# Binder design against a KTSC domain-containing protein

The binder covers an exposed strand, the loop before it and the face of a neighbouring helix on its target, a KTSC domain-containing protein from Betaproteobacteria. The binder's first strand pairs with the target's strand through backbone hydrogen bonds, while its first helix lies across a hydrophobic patch bordered by charged residues.

Target sequence: MVLAGGKVLEMRLGRDLEYVLRLRKGRHILVEYCSTRASGHVRRARGRQSAYQFKSVEQLRYDFERDAEDAQRQG

Starting binder: MSDELNAELIFSLFVKYFKQKPNIDYAFRIEYDDKTGLVYGYLDVDVRHPGIPGPEKRKYKIIAKTMKELRERVHEVLAQ

Here is the predicted structure of the unmutated complex.
Amino acid sequence: MVLAGGKVLEMRLGRDLEYVLRLRKGRHILVEYCSTRASGHVRRARGRQSAYQFKSVEQLRYDFERDAEDAQRQG
Amino acid sequence: MSDELNAELIFSLFVKYFKQKPNIDYAFRIEYDDKTGLVYGYLDVDVRHPGIPGPEKRKYKIIAKTMKELRERVHEVLAQ
Repeated sequence: MVLAGGKVLEMRLGRDLEYVLRLRKGRHILVEYCSTRASGHVRRARGRQSAYQFKSVEQLRYDFERDAEDAQRQG
Repeated sequence: MSDELNAELIFSLFVKYFKQKPNIDYAFRIEYDDKTGLVYGYLDVDVRHPGIPGPEKRKYKIIAKTMKELRERVHEVLAQ
């Protein structure tokens, strides 16, 4: 994944599979995958939010990078 | 090794050490400066100790010329 145009990649890993993977530009979130105990797994991409079926960290990385590349192509 | 592959390896390093060190939480932010070509990594390491409320917070700012260099320096911090 290539970062360009003032975009920021953020990663956070916490206990109990709480995590954040986010690509943003300023305050605008382009892609986000996150999990909390309250919300469960959530995906945000293309201005839409949906439940995310978590299978593995490797699948999470793949899905995030696919969305991130898609967001960069449209920008 | 491409920047994309090196970023993948950074995430894998976090997962590895996160599993090995159950008392530590990680947060990491990567910024790429298009004008200078430098990569900035901001690493937060929260270390929890038994019987002590709240984490010991360690913060690292890493300035690298390539994503590969960033990955290597992140590895050094995580391995300590």

All structures and outcomes here come from computation, with no affinity measured. Each candidate is made from the current lead, the best design so far, and compared with it. Residues belong to the binder unless marked as the target's.

1. Which better describes the variant with I to V at position 30: a stronger binder than the starting design, or a weaker one? Neither; it is predicted to bind equivalently. This strand residue keeps its backbone hydrogen bond with target L9 and still touches target L3, although the shorter valine gives up packing against target L9. That loss appears tolerable, and the starting design remains the current lead.

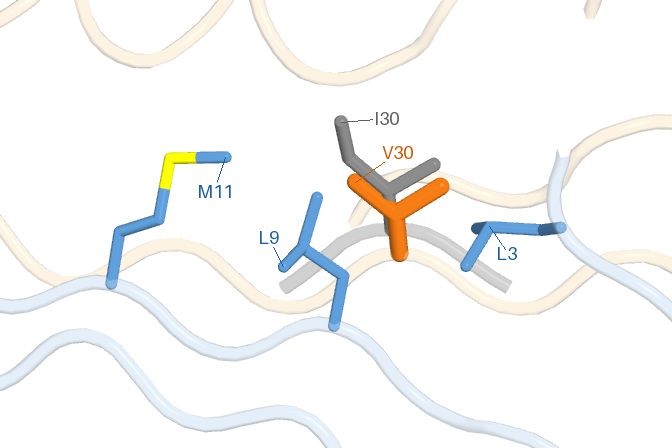
I to V at position 30, with the old side chain in gray, the new one in orange and target L3, L9 and M11 in blue. These views use one predicted model apiece and draw its polar contacts as dashes; a bond that most other predictions lack is treated as absent in the text.

2. True or false: combining F to H at position 11, F to L at position 18 and Y to E at position 26 strengthens binding. False; predicted binding gets far weaker. In the current lead, helix residue F11 nestles among target M11, L21, V57 and R61, F18 covers target L13, G14 and R15, and the Y26 backbone pairs with target L13. The candidate cannot be placed reliably on the target. Polar histidine may suit the hydrophobic patch poorly, but no replacement is isolated.

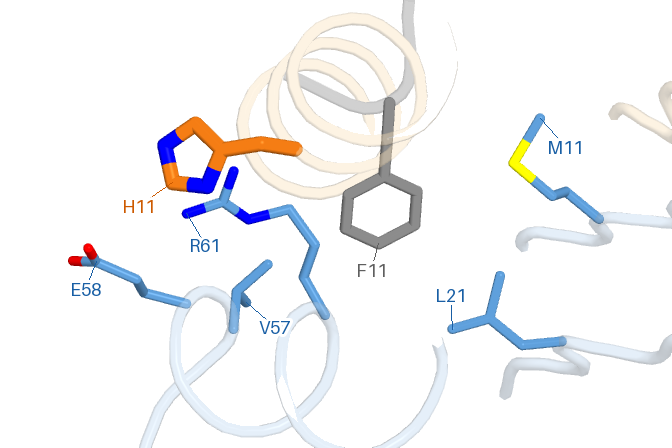
F to H at position 11, among target M11, L21, V57 and R61.

3. What verdict would you give R to K at position 29 for binding the target? Neutral; predicted binding is flat. Either side chain extends from the strand over target V8 and E10, and either puts a positive charge near target R24. The chemistry hardly changes, and R29 stays.

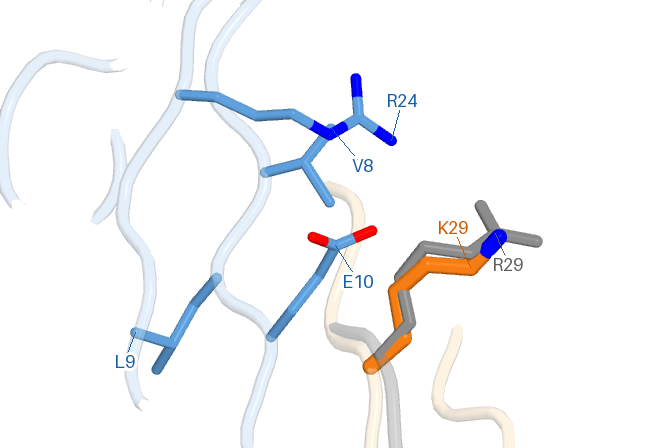
R to K at position 29, near target V8, E10 and R24.

4. Would N to Y at position 23, F to D at position 28 and D to L at position 34 together hurt how this binder sticks? Yes, they are predicted to hurt. Beforehand, loop residue N23 only grazes target R15, F28 both pairs with and rests against target M11, and loop residue D34 hydrogen-bonds to the backbone of target G5. No dependable bound arrangement emerges afterwards. A charge against methionine or the loss of the loop's hydrogen bond could be responsible.

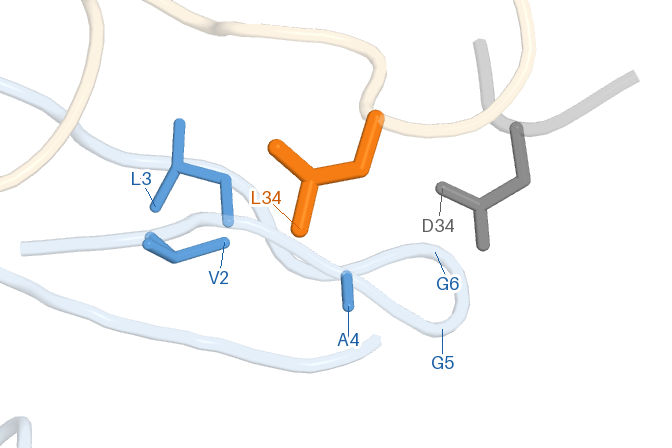
D to L at position 34 near target L3, A4 and G5, with the variant laid onto the earlier design's pose.

5. Will E to R at position 4, D to W at position 25 and F to N at position 28 let the binder engage the target more strongly? No, far less strongly, by prediction. In the current lead, E4 brushes target M1, D25 forms a salt bridge with target R15, and F28 covers target M11. The new contacts are too uncertain to describe. As in candidate 4, position 28 turns polar, which suggests a shared cause without proving one.

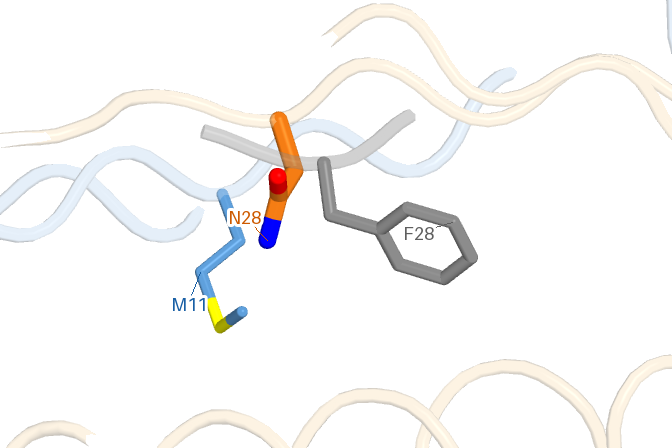
F to N at position 28, beside target M11.

6. Which better describes the variant with F to H at position 18: stronger than the current lead, or weaker? A far stronger binder, as modelled. Phenylalanine reaches from the helix to target L13, G14 and R15, whereas histidine touches only target L13. Elsewhere, E8 loses its salt bridge with target R61 but gains contact with target F64 and a hydrogen bond to the backbone of target E65. The smaller, more polar ring may let the helix settle differently. This candidate becomes the current lead.

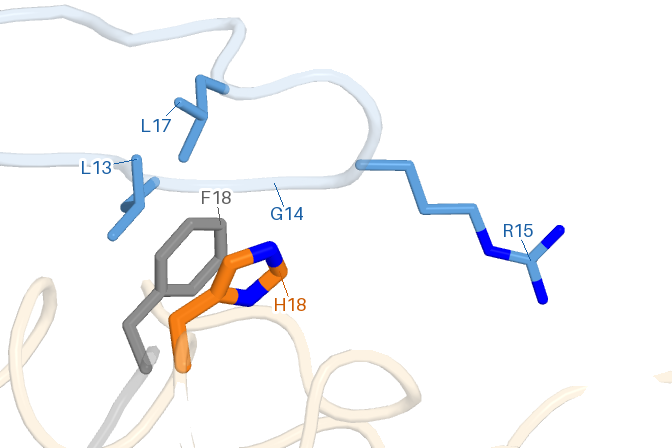
F to H at position 18, near target L13, G14, R15 and L17.

7. True or false: I to W at position 30 strengthens binding to the target. False; binding is expected to get much weaker. Tryptophan keeps both the backbone pairing and the packing with target L9, but D3 parts from target V2 and E31 from target V8. Since valine is tolerated here, the likely problem is bulk that disturbs the surrounding fit.

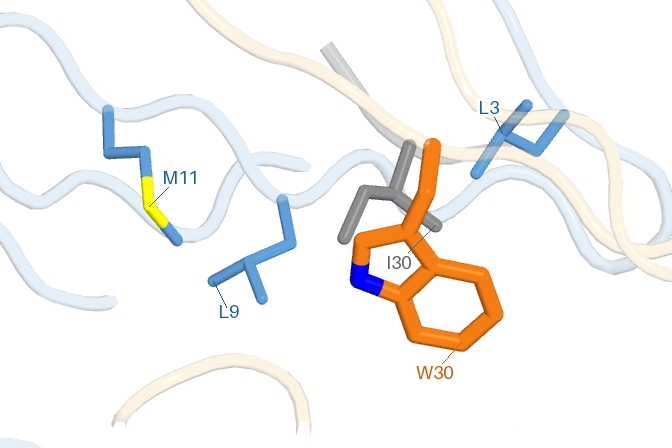
I to W at position 30, beside target L3, L9 and M11.

8. What verdict would you give F to L at position 11, F to Y at position 14 and D to Y at position 25 together? Strongly unfavourable; predicted binding goes down. In the current lead, F11 and F14 both press on target M11 and L13, while D25 hydrogen-bonds to the backbone of target R15. The candidate has no trustworthy placement. Removing one ring and adding a hydroxyl to its neighbour may spoil the hydrophobic cluster, though position 25 could also contribute.

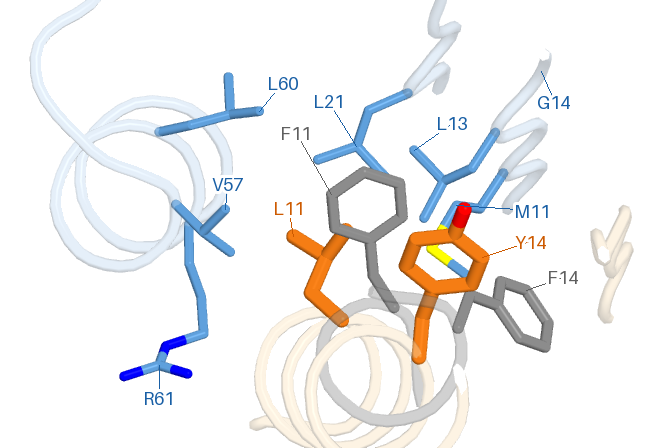
F to L at position 11 and F to Y at position 14, with target M11, L13, L21 and V57.

9. Would I to Y at position 10, V to M at position 15 and A to W at position 27 hurt the binder's hold? Yes, they are predicted to hurt badly. Position 10 still touches target M11, and W27 reaches target E10 as well as R12. However, M15 finds no lasting partner, whereas V15 rests on target L13 and V57, and the binder shifts. All these side chains grow, so crowding is plausible, but its source is unresolved.

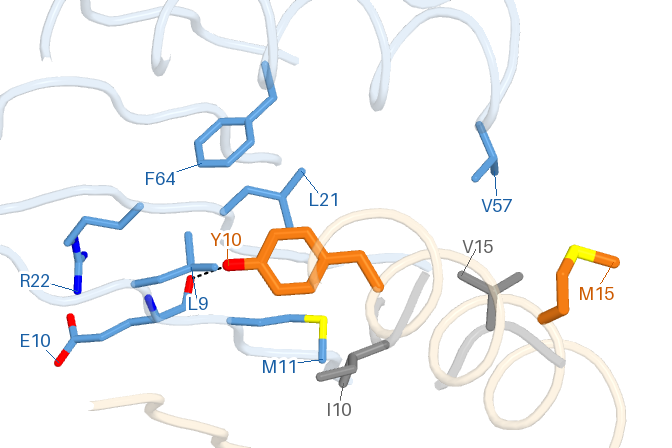
I to Y at position 10 and V to M at position 15, with target M11, L21, V57 and F64.

10. Will F to I at position 14 let the binder engage the target more strongly? No, far less strongly in the model. Phenylalanine spans target M11 and L13, while isoleucine reaches only the latter. Along the same helix, E8 loses its packing against target R61 and F64. The ring's reach seems to help seat the helix, so hydrophobicity alone is probably insufficient.

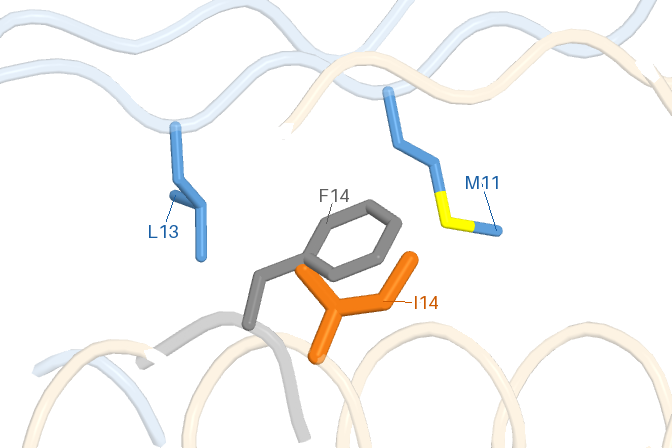
F to I at position 14, beside target M11 and L13.

11. Which better describes the variant with R to D at position 48: a stronger binder or a weaker one? A weaker one, by prediction. In this loop, aspartate turns a like-charge encounter with target R15 into a salt bridge. Yet H18 leaves target L13 for target L17, and E8 loses its hydrogen bond to target E65. These rearrangements may cost more than the new charge pair provides.

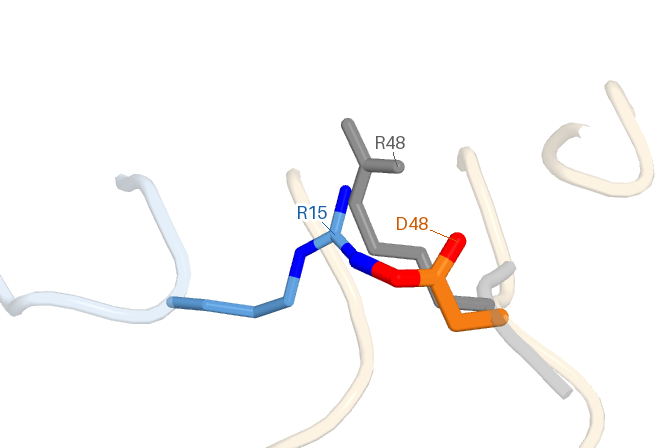
R to D at position 48, beside target R15.

12. True or false: E to L at position 8 strengthens binding to the target. True, predicted binding improves greatly. Glutamate lies against target R61, F64 and E65, with its negative charge close to that of target E65. Leucine keeps this helix-to-helix packing and also reaches target L21. Relieving repulsion and extending the hydrophobic contact probably outweigh glutamate's lost hydrogen bond. L8 joins H18 in the current lead.

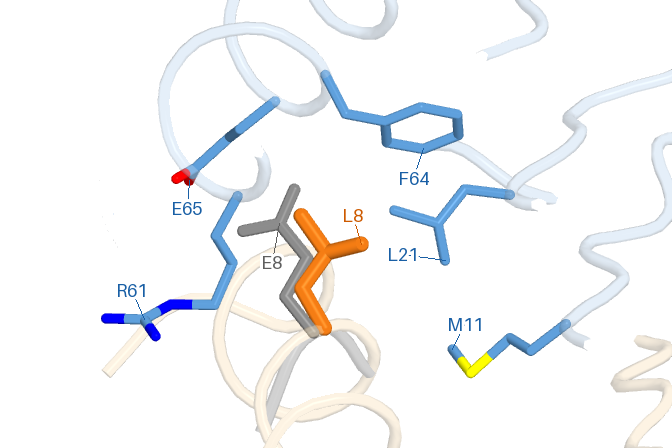
E to L at position 8, among target L21, R61, F64 and E65.

13. What verdict would you give Y to Q at position 32? Neutral; computed binding is flat. Near the strand's end, tyrosine lies on target M1, L3 and A4. Glutamine lets go of target A4 but hydrogen-bonds to the backbone of target V2 and L3. The trade appears even, and the current lead is unchanged.

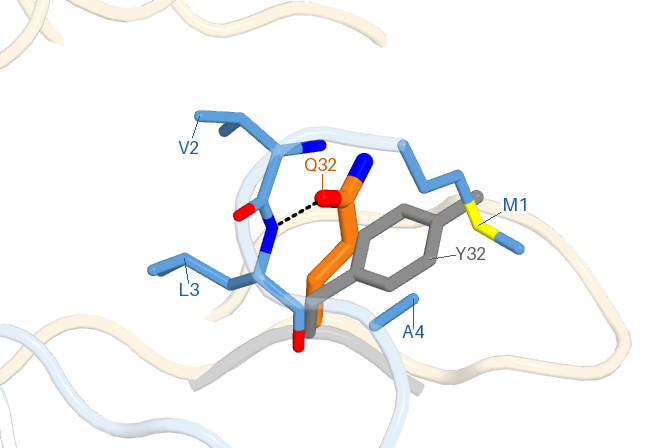
Y to Q at position 32, near target M1, V2, L3 and A4.

14. Would R to Y at position 48 hurt how this binder sticks? No, no real effect is predicted. Tyrosine still leans on target R15 and removes the like charge, while H18 moves from target L13 and G14 to target R15 and L17. Together with candidate 11, this suggests that repulsion here is not what limits binding. R48 stays.

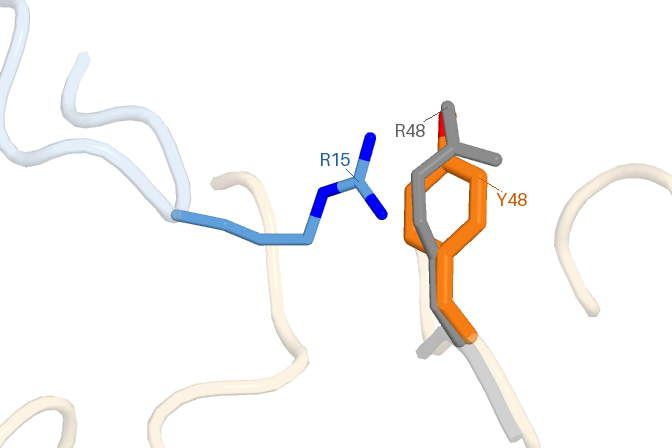
R to Y at position 48, beside target R15.

15. Will E to D at position 31 let the binder engage the target more strongly? No, about as strongly, as modelled. Glutamate rests on target V8, which the shorter aspartate scarcely reaches. This strand contact seems to matter little, and the replacement is not kept.

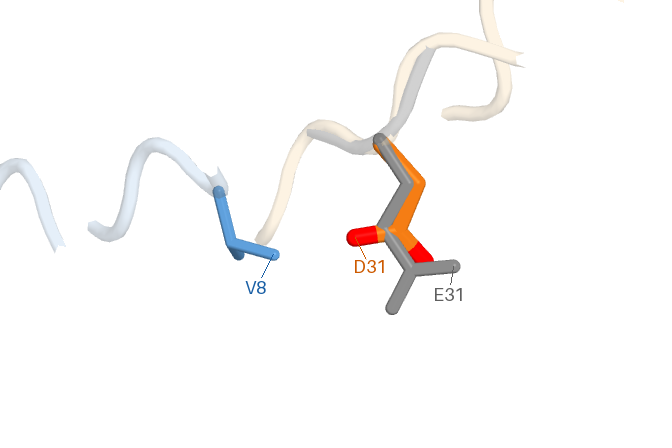
E to D at position 31, beside target V8.

16. Which better describes the variant with E to M at position 4, F to I at position 28 and Y to Q at position 32: stronger than the current lead, or weaker? A stronger binder, by prediction. M4 keeps contact with target V2 and E65 while shedding a negative charge near target E69. I28 preserves the pairing and packing with target M11, and Q32 hydrogen-bonds to the backbone of target L3. Q32 alone is neutral, which points towards the other replacements or the combination. All three enter the current lead.

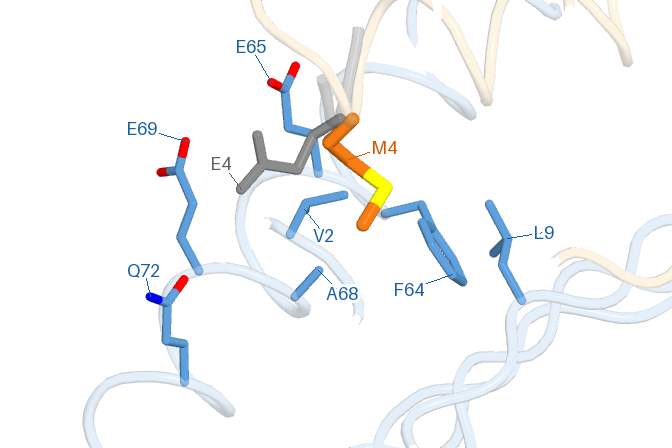
E to M at position 4, near target V2, E65, A68 and E69.

17. True or false: combining D to A at position 25, A to L at position 27 and R to W at position 29 strengthens binding. False; predicted binding is essentially unchanged. Along the strand, A25 adds contact with target R15, L27 adds target E10, and W29 covers target V8 and E10 as arginine does. Hydrophobic groups seem to gain little on this largely charged surface, and none is carried forward.

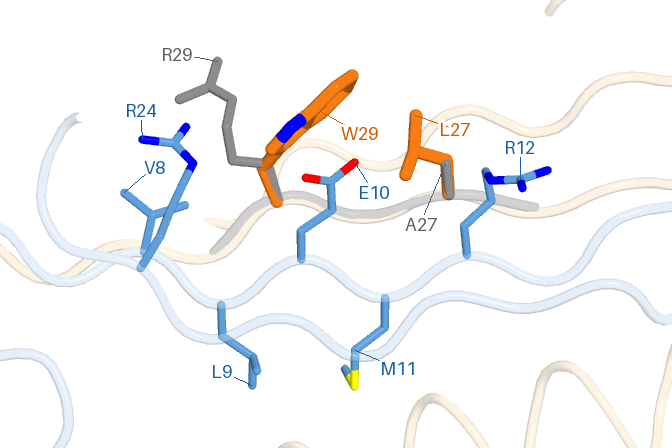
R to W at position 29 and A to L at position 27, with target V8, E10, R12 and R24.

18. What verdict would you give A to L at position 27 on its own? Neutral; expected binding stays level. Leucine lies against target R12 just as alanine does, finding no new partner for its extra carbons. A27 stays.

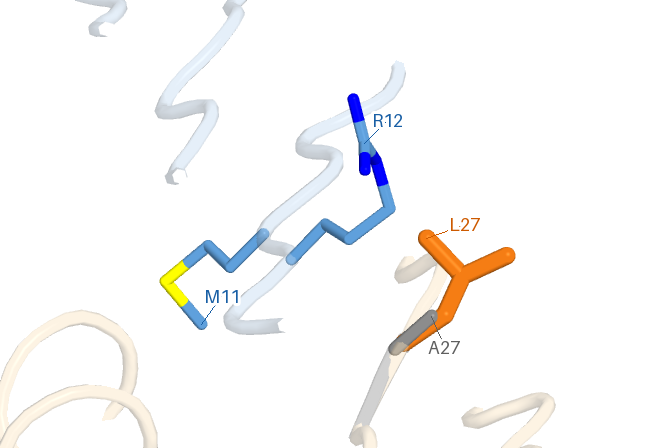
A to L at position 27, beside target M11 and R12.

19. Would Y to A at position 26 hurt how this binder sticks to the target? No, the prediction shows no real effect. This position holds target L13 through a backbone hydrogen bond, which alanine also makes, so the ring appears dispensable for binding. The current lead keeps Y26.

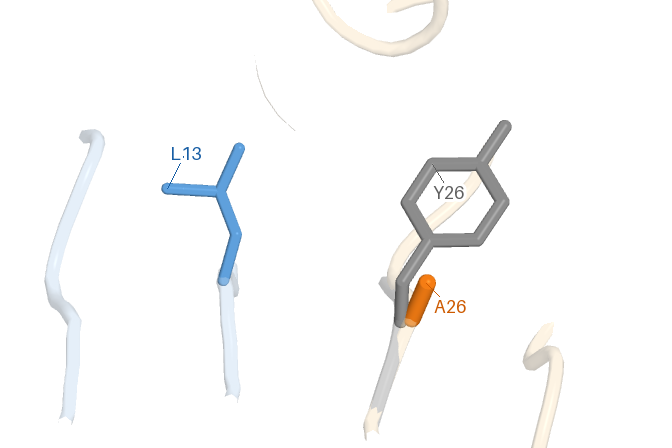
Y to A at position 26, beside target L13.

Candidate 16 ranks best overall and is predicted to bind far better than the start. It carries E to M at position 4, E to L at position 8, F to H at position 18, F to I at position 28 and Y to Q at position 32.

Final binder: MSDMLNALLIFSLFVKYHKQKPNIDYAIRIEQDDKTGLVYGYLDVDVRHPGIPGPEKRKYKIIAKTMKELRERVHEVLAQ

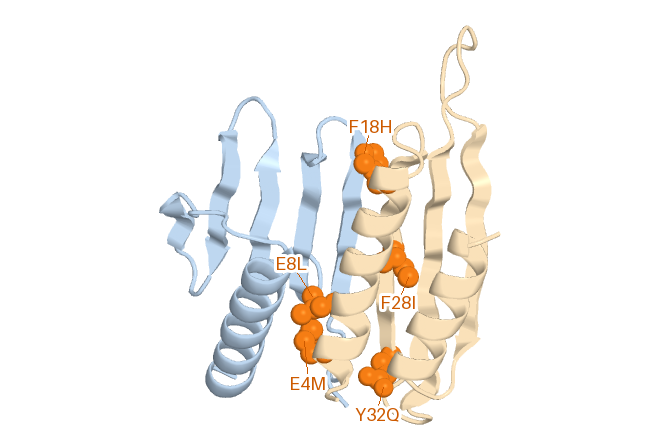
The final complex, with the target in pale blue, the binder in pale orange and side chains that differ from the start as orange spheres.

Against this target, the predictions favour a binder helix with a hydrophobic face: leucine at position 8 against the target's helix, phenylalanines at 11 and 14 over target M11 and L13, and valine at 15 against target V57. Further along, histidine is preferred to phenylalanine at 18. Single replacements support L8, F14 and H18, whereas the evidence for F11, V15 and an uncharged M4 comes only from combinations.

On the binder's strand, the predictions favour keeping the backbone pairing of positions 26, 28 and 30 with target L13, M11 and L9. Position 28 appears to suit a hydrophobic side chain, either isoleucine or phenylalanine, and position 30 a compact one, either isoleucine or valine. Positions 25, 26, 27, 29, 31 and 32 each accept at least one alternative with little predicted effect.

The predictions argue against glutamate at position 8 beside target E65, isoleucine in place of the ring at 14, tryptophan at 30 and, more tentatively, polar residues at 11 or 28. They also disfavour aspartate at 48, whose salt bridge with target R15 comes with lost contacts elsewhere in the interface.